# Nanobody mutants against a Streptomyces PucR family transcriptional regulator

The target is a PucR family transcriptional regulator from Streptomyces, possibly a single domain of it.

Target sequence: MTDASTDPRVGALLELTQGLLTRYTELASSVAGQLPGPVRAELVDHVQTVAQEARDRYAEIAAMPYQSAADRIEDYARQPGIDDAQRRILRGAVRVARGEQL

Starting nanobody, numbered sequentially along the chain: EVQLLESGGGLVQPGGSLRLSCAASGRTFGLFSMGWFRQAPGKGREFVATINWNGGITYYGDSVKGRFTISRDNSKNTAYLQMNSLRAEDTAVYYCAADVLYFAGPEFWGLLAYWGQGTQVTVSS

A model of the two together, with the target as the first chain:
Amino acid sequence: MTDASTDPRVGALLELTQGLLTRYTELASSVAGQLPGPVRAELVDHVQTVAQEARDRYAEIAAMPYQSAADRIEDYARQPGIDDAQRRILRGAVRVARGEQL
Amino acid sequence: EVQLLESGGGLVQPGGSLRLSCAASGRTFGLFSMGWFRQAPGKGREFVATINWNGGITYYGDSVKGRFTISRDNSKNTAYLQMNSLRAEDTAVYYCAADVLYFAGPEFWGLLAYWGQGTQVTVSS
Repeated sequence: MTDASTDPRVGALLELTQGLLTRYTELASSVAGQLPGPVRAELVDHVQTVAQEARDRYAEIAAMPYQSAADRIEDYARQPGIDDAQRRILRGAVRVARGEQL
Repeated sequence: EVQLLESGGGLVQPGGSLRLSCAASGRTFGLFSMGWFRQAPGKGREFVATINWNGGITYYGDSVKGRFTISRDNSKNTAYLQMNSLRAEDTAVYYCAADVLYFAGPEFWGLLAYWGQGTQVTVSS
């Protein structure tokens, strides 16, 4: 009967997710300066969209009970527009949320 | 819904030191990456330093490496910038910024979710 804010496994999930999303933005930054202007603008728009969706989902997941957080992450990972790299990150987070590591 | 408030700015002589603080309110501070940026009059914003959510990774701008140190104390919801060996060129308004994501590179710094209002640092003999 513990909400997500007090579950140590959810805390580990949040830290893992933040770390993986950080690596995503580091990769995007590593290529952005070498792209033609229109292509770079598309990359910036994509990063902005992913960032905002991640912030929104992160807030929802952080507020939920432990099992519900895992289910919500799986649901988010199935949405259209989530690419394979993003989905791999989120599936790792689900494994942590269910206590499969650490 | 995080609010950031910078403090610790002021007037200092070249070679002096200052410590800036960024106090956060709202959500759990320990889940955010934090950064310091600065803007001198008539210039664009310059990256100064960042620290990830757990303090394990830091980055510094080339112009401040070896002189500035970023740190955080999650028990106090505060990030710090220790500025040593200050030079006239360090004169600027210093901003802290925060996000659940870490953004590297000037293409993405404007996407950080939360920004403070800034604190003035003036280095003058």

Every structure and binding effect below came out of a computation; none was measured at the bench.

## 1. p.Leu101Phe + p.Ala104Val

This mutant, with both mutations in CDR3, came out ahead of the starting design in the prediction and became the incumbent. In the starting design, binder Leu101 lay against target Leu21 and Ala51. Phe101 reached a wider patch: target Leu14, Thr17, Gln18, Leu21, Ala54 and Arg55. At position 104, a backbone hydrogen bond moved from target Ser29 to Thr25, and the valine side chain met target Glu26. The larger aromatic ring probably filled this mostly nonpolar surface better than leucine did, but the two mutations were made together, so their shares cannot be separated.

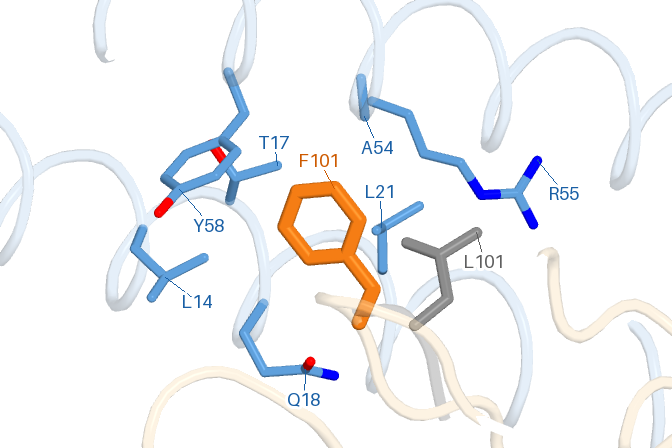
Close-up of p.Leu101Phe, with the old side chain in gray, the new one in orange and target residues including Leu14, Leu21, Ala54 and Arg55 in blue. Throughout, dashed lines are the polar contacts of just the one model drawn; a bond that most other predictions lack is treated as absent in the text.

## 2. p.Val100Arg + p.Tyr102Phe

Predicted binding was stronger for this CDR3 mutant than for the incumbent, and both mutations were carried forward. Binder Val100 had rested against target Tyr58. Arg100 instead lay along target Leu14, and its backbone hydrogen-bonded to target Gln18. Tyr102 had held Gln18 through its own backbone; Phe102 made its backbone hydrogen bond to target Thr22. Nearby, binder Phe29 in CDR1 gained contacts with target Ser5, Val10 and Leu14. The longer arginine may help cover the surface around Leu14, though the gain belongs to the pair.

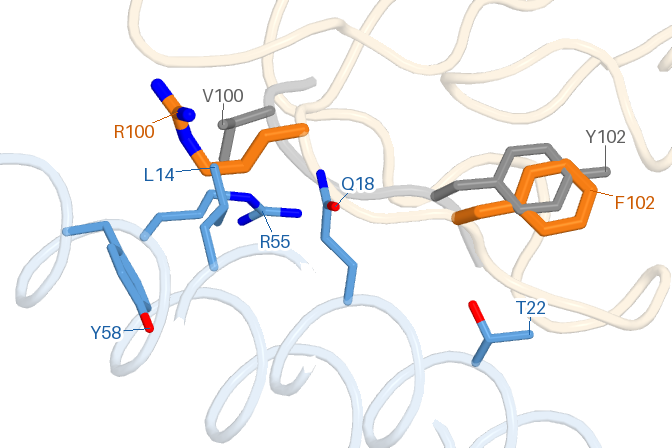
Close-up of p.Val100Arg and p.Tyr102Phe, with target residues Leu14, Gln18, Thr22, Arg55 and Tyr58.

## 3. p.Gly30Glu + p.Phe108Leu

This mutant ranked far lower than the incumbent, which was kept. Gly30, in CDR1, had no lasting contact with the target. Phe108, in CDR3, sat in a largely greasy pocket formed by target Thr25, Ala28, Ser29, Leu43, Val44 and Val47. The model could not place the mutant reliably, so its new contacts cannot be read. Leucine is nonpolar too, but it lacks the broad ring, which may leave the pocket less well filled. The glutamate was introduced at the same time and could also have contributed.

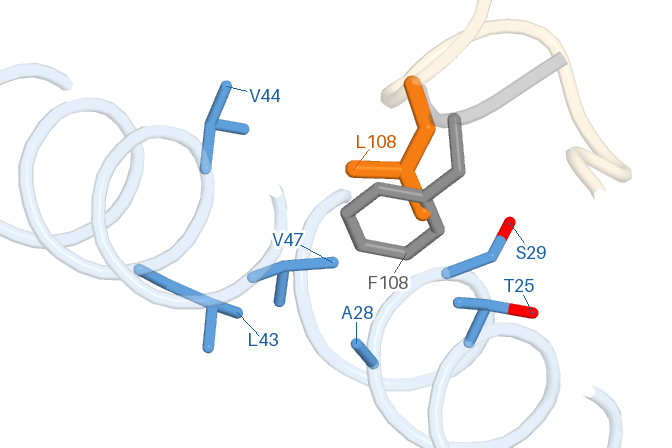
Close-up of p.Phe108Leu, with target residues Thr25, Ala28, Ser29, Leu43, Val44 and Val47.

## 4. p.Arg100Ala + p.Ala113Met

Predicted affinity decreased sharply with these two CDR3 mutations, and the incumbent stood. Arg100 had covered target Leu14. Ala100 lost that contact and touched target Tyr58 instead, while the backbone hydrogen bond to target Gln18 survived. Met113 stayed against target Arg55, just as Ala113 had. Binder Phe29 let go of target Ser5, Val10 and Leu14, although binder Leu31 picked up Ser5 and Tyr58, and Trp53 picked up Glu15. Alanine is probably too short to replace arginine's reach here, but the methionine's effect was not isolated.

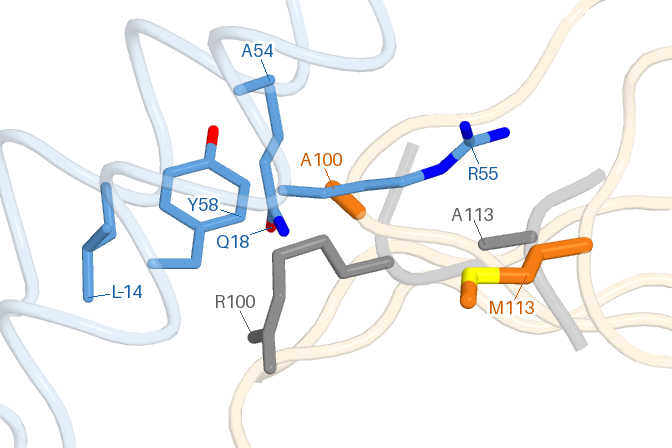
Close-up of p.Arg100Ala and p.Ala113Met, with target residues Leu14, Gln18, Ala54, Arg55 and Tyr58.

## 5. p.Phe29Glu + p.Phe101Leu

The mutant fell far behind the incumbent in the prediction and was not carried forward. In the incumbent, Phe29 of CDR1 touched target Ser5, Val10, Leu14, Tyr58 and Ala62, while Phe101 of CDR3 lay across Thr17, Gln18, Leu21, Ala54 and Arg55. Neither replacement could be positioned with confidence. A charged glutamate is a poor match for the nonpolar side chains around position 29, and leucine gives up the ring at 101. Either change could account for the drop.

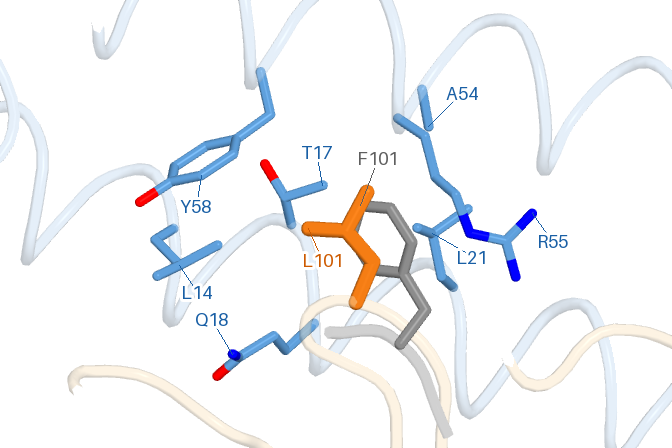
Close-up of p.Phe101Leu, with target residues including Leu14, Thr17, Leu21, Ala54 and Arg55.

## 6. p.Asp99Tyr + p.Pro106Leu

Ranked far below the incumbent, this CDR3 mutant was set aside. Asp99 had formed a salt bridge with target Arg55, while Pro106 only grazed target Ser29. No dependable placement emerged for either new residue. Tyrosine carries no negative charge to pair with Arg55, a likely cost, though the loss of proline may have mattered as well.

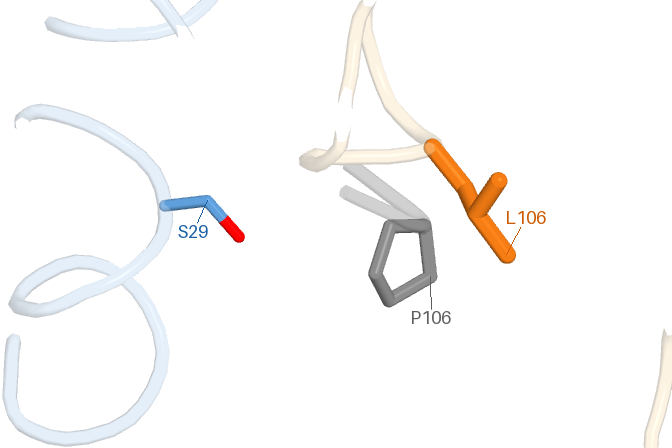
Close-up of p.Pro106Leu, with the mutant laid onto the incumbent's pose and target Ser29 shown.

## 7. p.Arg27Asn + p.Leu112Tyr

Predicted binding was far weaker for this mutant, leaving the incumbent in place. Arg27, in CDR1, had a marginal contact with target Asp3, and Asn27 held none reliably. In CDR3, position 112 stayed at the fringe of target Arg55 before and after. Larger changes appeared elsewhere: Phe102 lost its backbone hydrogen bond to target Thr22, and Phe103 and Phe108 both left Thr25. New contacts, including a salt bridge from binder Glu107 to target Arg40, did not rescue the prediction. Asparagine's lack of positive charge near Asp3 may have hurt, but the pair leaves this unresolved.

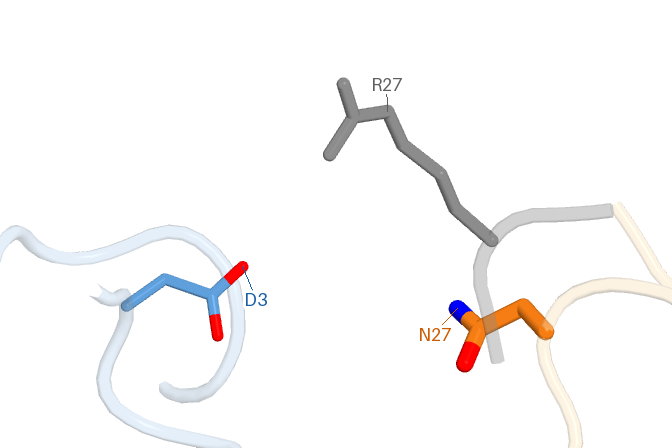
Close-up of p.Arg27Asn, with target residue Asp3.

## 8. p.Trp53Ser + p.Gly105Tyr

This mutant came out far behind in the prediction, and the incumbent remained. Trp53, in CDR2, had lain against target Gln18. Gly105, in CDR3, had only a slight contact with target Ser29. The complex could not be modelled with confidence, so the fate of those contacts is unknown. Serine offers much less surface than tryptophan, and tyrosine adds bulk where there had been no side chain; either may have contributed.

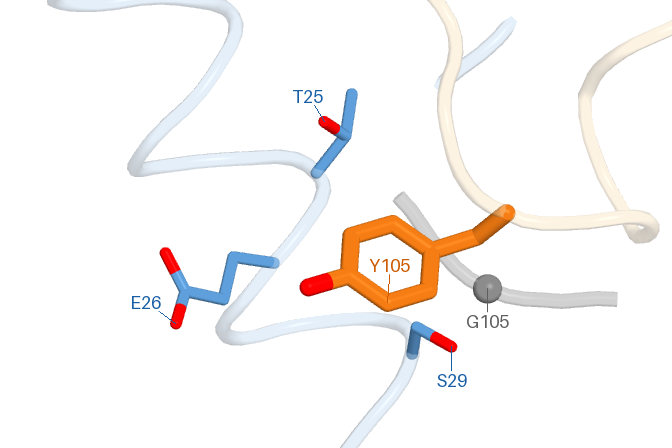
Close-up of p.Gly105Tyr, with target residues Thr25, Glu26 and Ser29.

## 9. p.Gly30Ser + p.Leu31Thr

With these neighboring CDR1 mutations, predicted affinity increased over the incumbent, and the mutant took its place. Residue 30 had no stable target contact as glycine or as serine. Leu31 had made only slight contact with target Gln18, whereas Thr31 lay against target Leu14 and its backbone hydrogen-bonded to Gln18. In exchange, binder Phe29 lost its contacts with target Ser5, Val10 and Leu14. The smaller, more polar threonine may suit the spot beside Gln18 better than leucine, but the serine's contribution remains open.

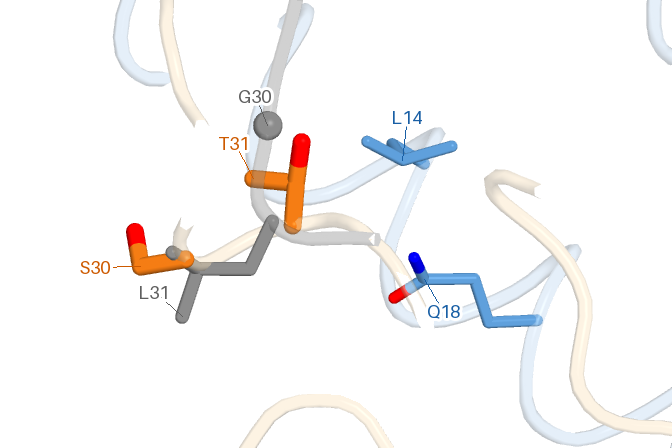
Close-up of p.Leu31Thr and p.Gly30Ser, with target residues Leu14 and Gln18.

## 10. p.Arg100Lys + p.Phe103Leu

Predicted affinity dropped by a wide margin in this CDR3 mutant, so the incumbent was retained. Lys100 kept the backbone hydrogen bond to target Gln18 and the contact with Tyr58, and added Leu14. Leu103 still touched target Thr25 and Ala51, as Phe103 had. These local contacts do not explain the fall. Farther away, the salt bridge between binder Arg27 and target Asp3 disappeared, as did the contact between binder Ala113 and target Arg55. Losing the charge pair may be part of the reason, despite new contacts from Ser33 and Trp53.

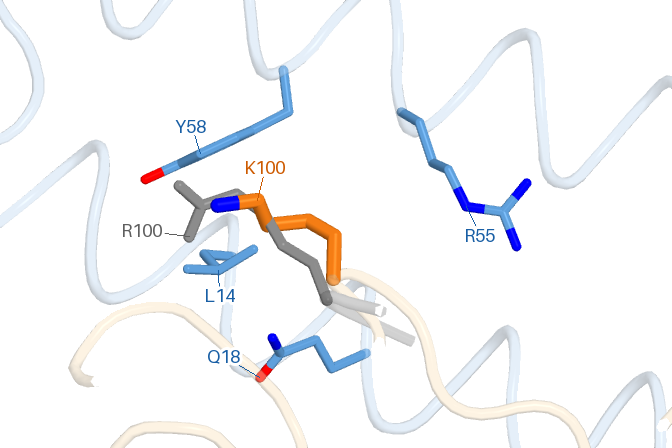
Close-up of p.Arg100Lys, with target residues Leu14, Gln18, Arg55 and Tyr58.

## 11. p.Phe102Tyr + p.Leu111Ile

The mutant ranked far lower than the incumbent and went no further. At position 102 in CDR3, the backbone hydrogen bond switched from target Thr22 to Gln18. Ile111 kept Leu111's contact with target Gln48 and its backbone hydrogen bond to Arg55, and also gained Val47. Meanwhile, binder Thr31 lost both its contact with target Leu14 and its backbone hydrogen bond to Gln18. That loss fits the weaker prediction, but which mutation caused it cannot be told.

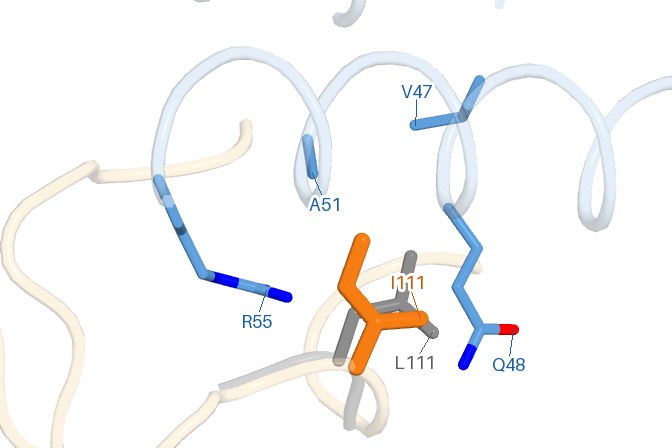
Close-up of p.Leu111Ile, with target residues Val47, Gln48, Ala51 and Arg55.

## 12. p.Asp99Gly + p.Leu111Ile

Predicted binding was far weaker than the incumbent's, and neither CDR3 mutation was kept. Asp99 had paired with target Arg55 through a salt bridge; Leu111 had touched target Gln48 and hydrogen-bonded to Arg55 through its backbone. The model gave no reliable position for the mutant. Glycine has no side chain to supply the charge that Arg55 had been facing, which probably counted against it, although isoleucine's part is unclear.

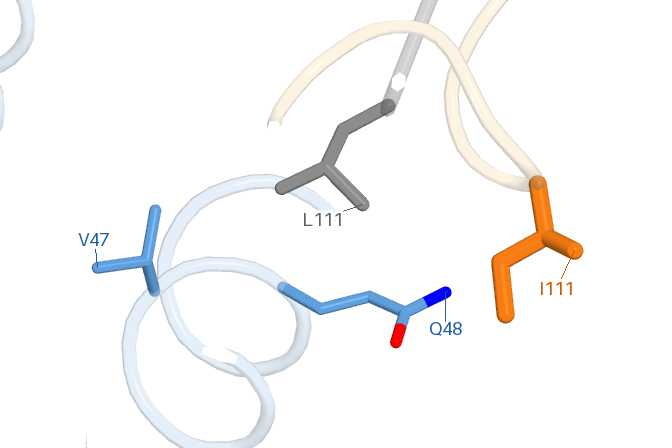
Close-up of p.Leu111Ile, with the mutant laid onto the incumbent's pose and target residues Val47 and Gln48 shown.

## 13. p.Phe108Ser + p.Leu111Ile

This CDR3 mutant fell a long way behind the incumbent, which was left unchanged. Phe108 had occupied the pocket lined by target Thr25, Ala28, Ser29, Leu43, Val44 and Val47, with Leu111 nearby against Gln48. The mutant's placement was too uncertain to interpret. Small, polar serine would be expected to fill a mostly nonpolar pocket poorly, but isoleucine was changed in alongside it.

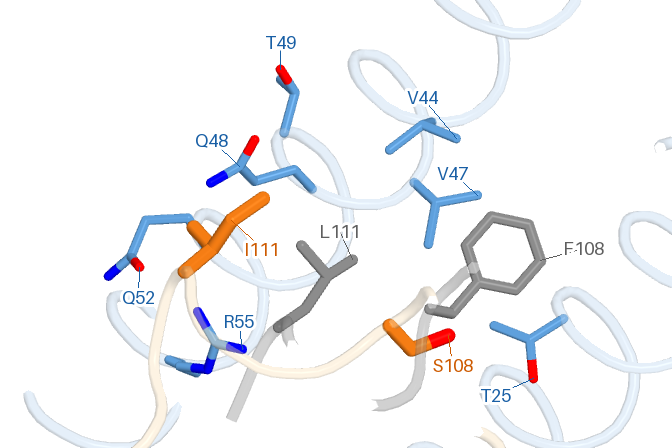
Close-up of p.Phe108Ser and p.Leu111Ile, with the mutant laid onto the incumbent's pose and target residues including Thr25, Val44, Val47 and Gln48 shown.

## 14. p.Arg100Val + p.Gly105Val

The prediction put this mutant far behind, and the incumbent held. Val100 preserved the backbone hydrogen bond to target Gln18 and the contact with Tyr58. Val105 gained contacts with target Glu26 and Ser29, where Gly105 had made only a slight one. Yet the whole pose shifted: binder Arg27 lost its salt bridge with target Asp3, Thr31 lost its backbone hydrogen bond to Gln18, and Trp53 moved from Gln18 to Glu15. The added bulk at 105 may have encouraged the shift, though the loss of arginine is an equally open explanation.

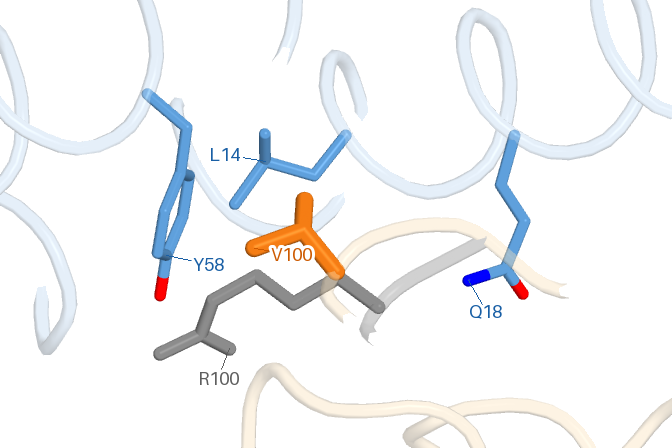
Close-up of p.Arg100Val, with target residues Leu14, Gln18 and Tyr58.

## 15. p.Gly105Ala + p.Phe108Tyr

Predicted affinity again decreased greatly relative to the incumbent, and this CDR3 mutant was dropped. Gly105 had sat at the edge of target Ser29, and Phe108 in its pocket between target Thr25, Ala28, Ser29, Leu43, Val44 and Val47. Neither new residue could be located confidently. Tyrosine keeps the ring but adds a polar hydroxyl, which may be unwelcome among those nonpolar side chains. The extra methyl group at 105 cannot be ruled out as a cause.

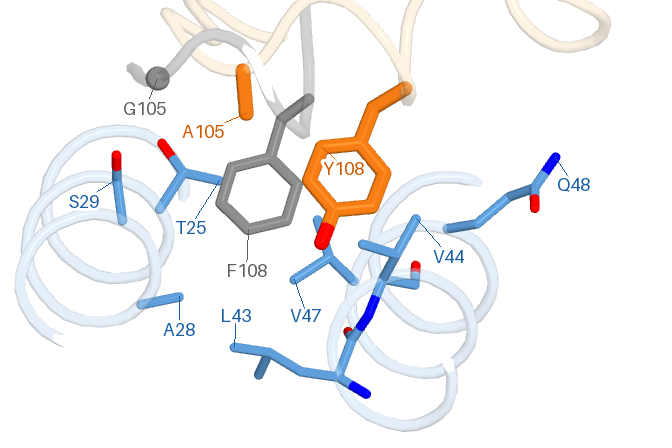
Close-up of p.Phe108Tyr and p.Gly105Ala, with the mutant laid onto the incumbent's pose and target residues including Thr25, Leu43, Val44 and Val47 shown.

## 16. p.Pro106Arg + p.Glu107Arg

This mutant, altered at two adjoining CDR3 positions, ranked far below the incumbent and was not adopted. Pro106 had only brushed target Ser29. Glu107 had hydrogen-bonded to Ser29 and rested against Ala32. The mutant had no trustworthy pose. Reversing the charge at 107 would place a positive side chain in the neighborhood of target Arg40, where repulsion is plausible, but the arginine at 106 complicates that reading.

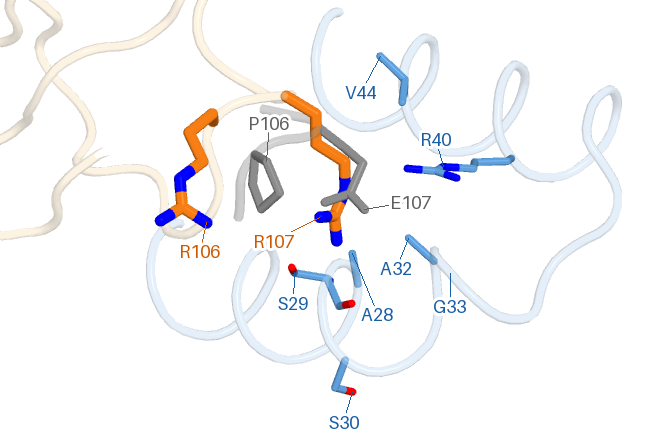
Close-up of p.Glu107Arg and p.Pro106Arg, with the mutant laid onto the incumbent's pose and target residues including Ser29, Ala32 and Arg40 shown.

## 17. p.Glu107Lys + p.Phe108Met

The mutant came out far behind the incumbent in the prediction and was rejected. Glu107 had held target Ser29 by a hydrogen bond and touched Ala32, while Phe108 had filled the adjacent pocket, including target Leu43, Val44 and Val47. Again, the modelled position was unreliable. Lysine reverses the charge near target Arg40, and methionine is nonpolar but has no ring; the experiment does not separate the two.

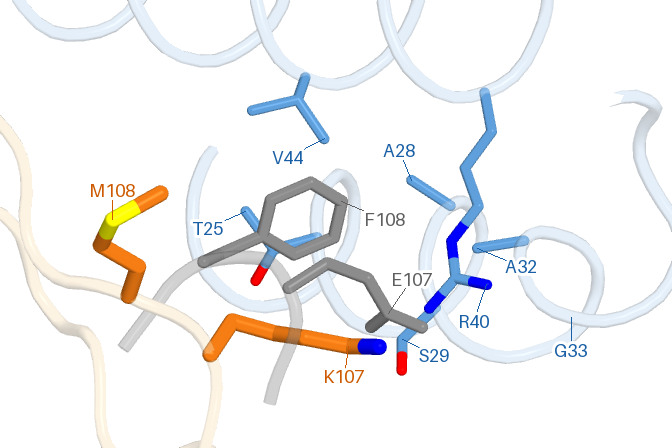
Close-up of p.Phe108Met and p.Glu107Lys, with the mutant laid onto the incumbent's pose and target residues including Thr25, Ser29, Arg40 and Val44 shown.

## The final design

The overall best was the mutant from section 9, carrying p.Gly30Ser, p.Leu31Thr, p.Val100Arg, p.Leu101Phe, p.Tyr102Phe and p.Ala104Val. Its predicted binding was far stronger than that of the starting design, and its modelled interface was confident.

Final sequence: EVQLLESGGGLVQPGGSLRLSCAASGRTFSTFSMGWFRQAPGKGREFVATINWNGGITYYGDSVKGRFTISRDNSKNTAYLQMNSLRAEDTAVYYCAADRFFFVGPEFWGLLAYWGQGTQVTVSS

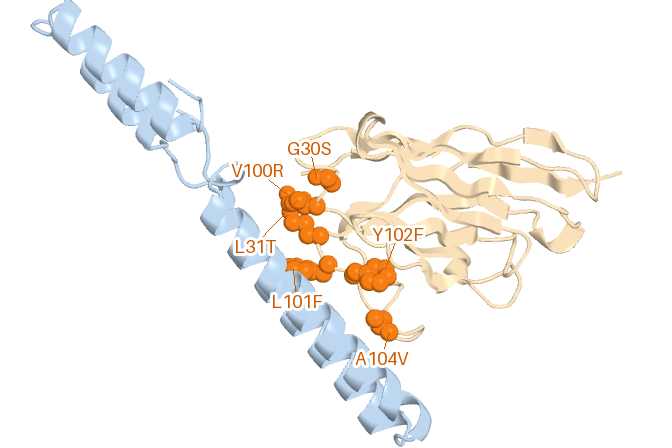
The whole final complex, with the target in pale blue, the binder in pale orange and the side chains that differ from the start as orange spheres.

## What this target wants from a binder

The predictions favor a CDR3-led interface with aromatic residues over the target's nonpolar surface. Position 108 gives the most consistent lesson: phenylalanine suits the pocket around target Leu43, Val44 and Val47, while leucine, methionine, serine and tyrosine all came with large losses. Phenylalanine is also favored at 101, across target Leu21 and Ala54. At 102 it outranked tyrosine in both directions of exchange, though always with a partner mutation.

Charge matters around this core. Aspartate at 99 is favored opposite target Arg55, and glutamate at 107 near Ser29 and Arg40; positive replacements at 107 are best avoided. Arginine at 100 is preferred over alanine, lysine and valine, but the contacts do not fully show why. Arginine at 27 can pair with target Asp3, and its one replacement, asparagine, fared badly.

At the edges, threonine at 31 beside target Leu14 and Gln18 and valine at 104 beside Glu26 belong to favored combinations. The predictions also support keeping tryptophan at 53, glycine at 105, proline at 106 and leucine at 111. Because every mutant carried two mutations, these single-position lessons remain inferences, strongest where several different replacements failed.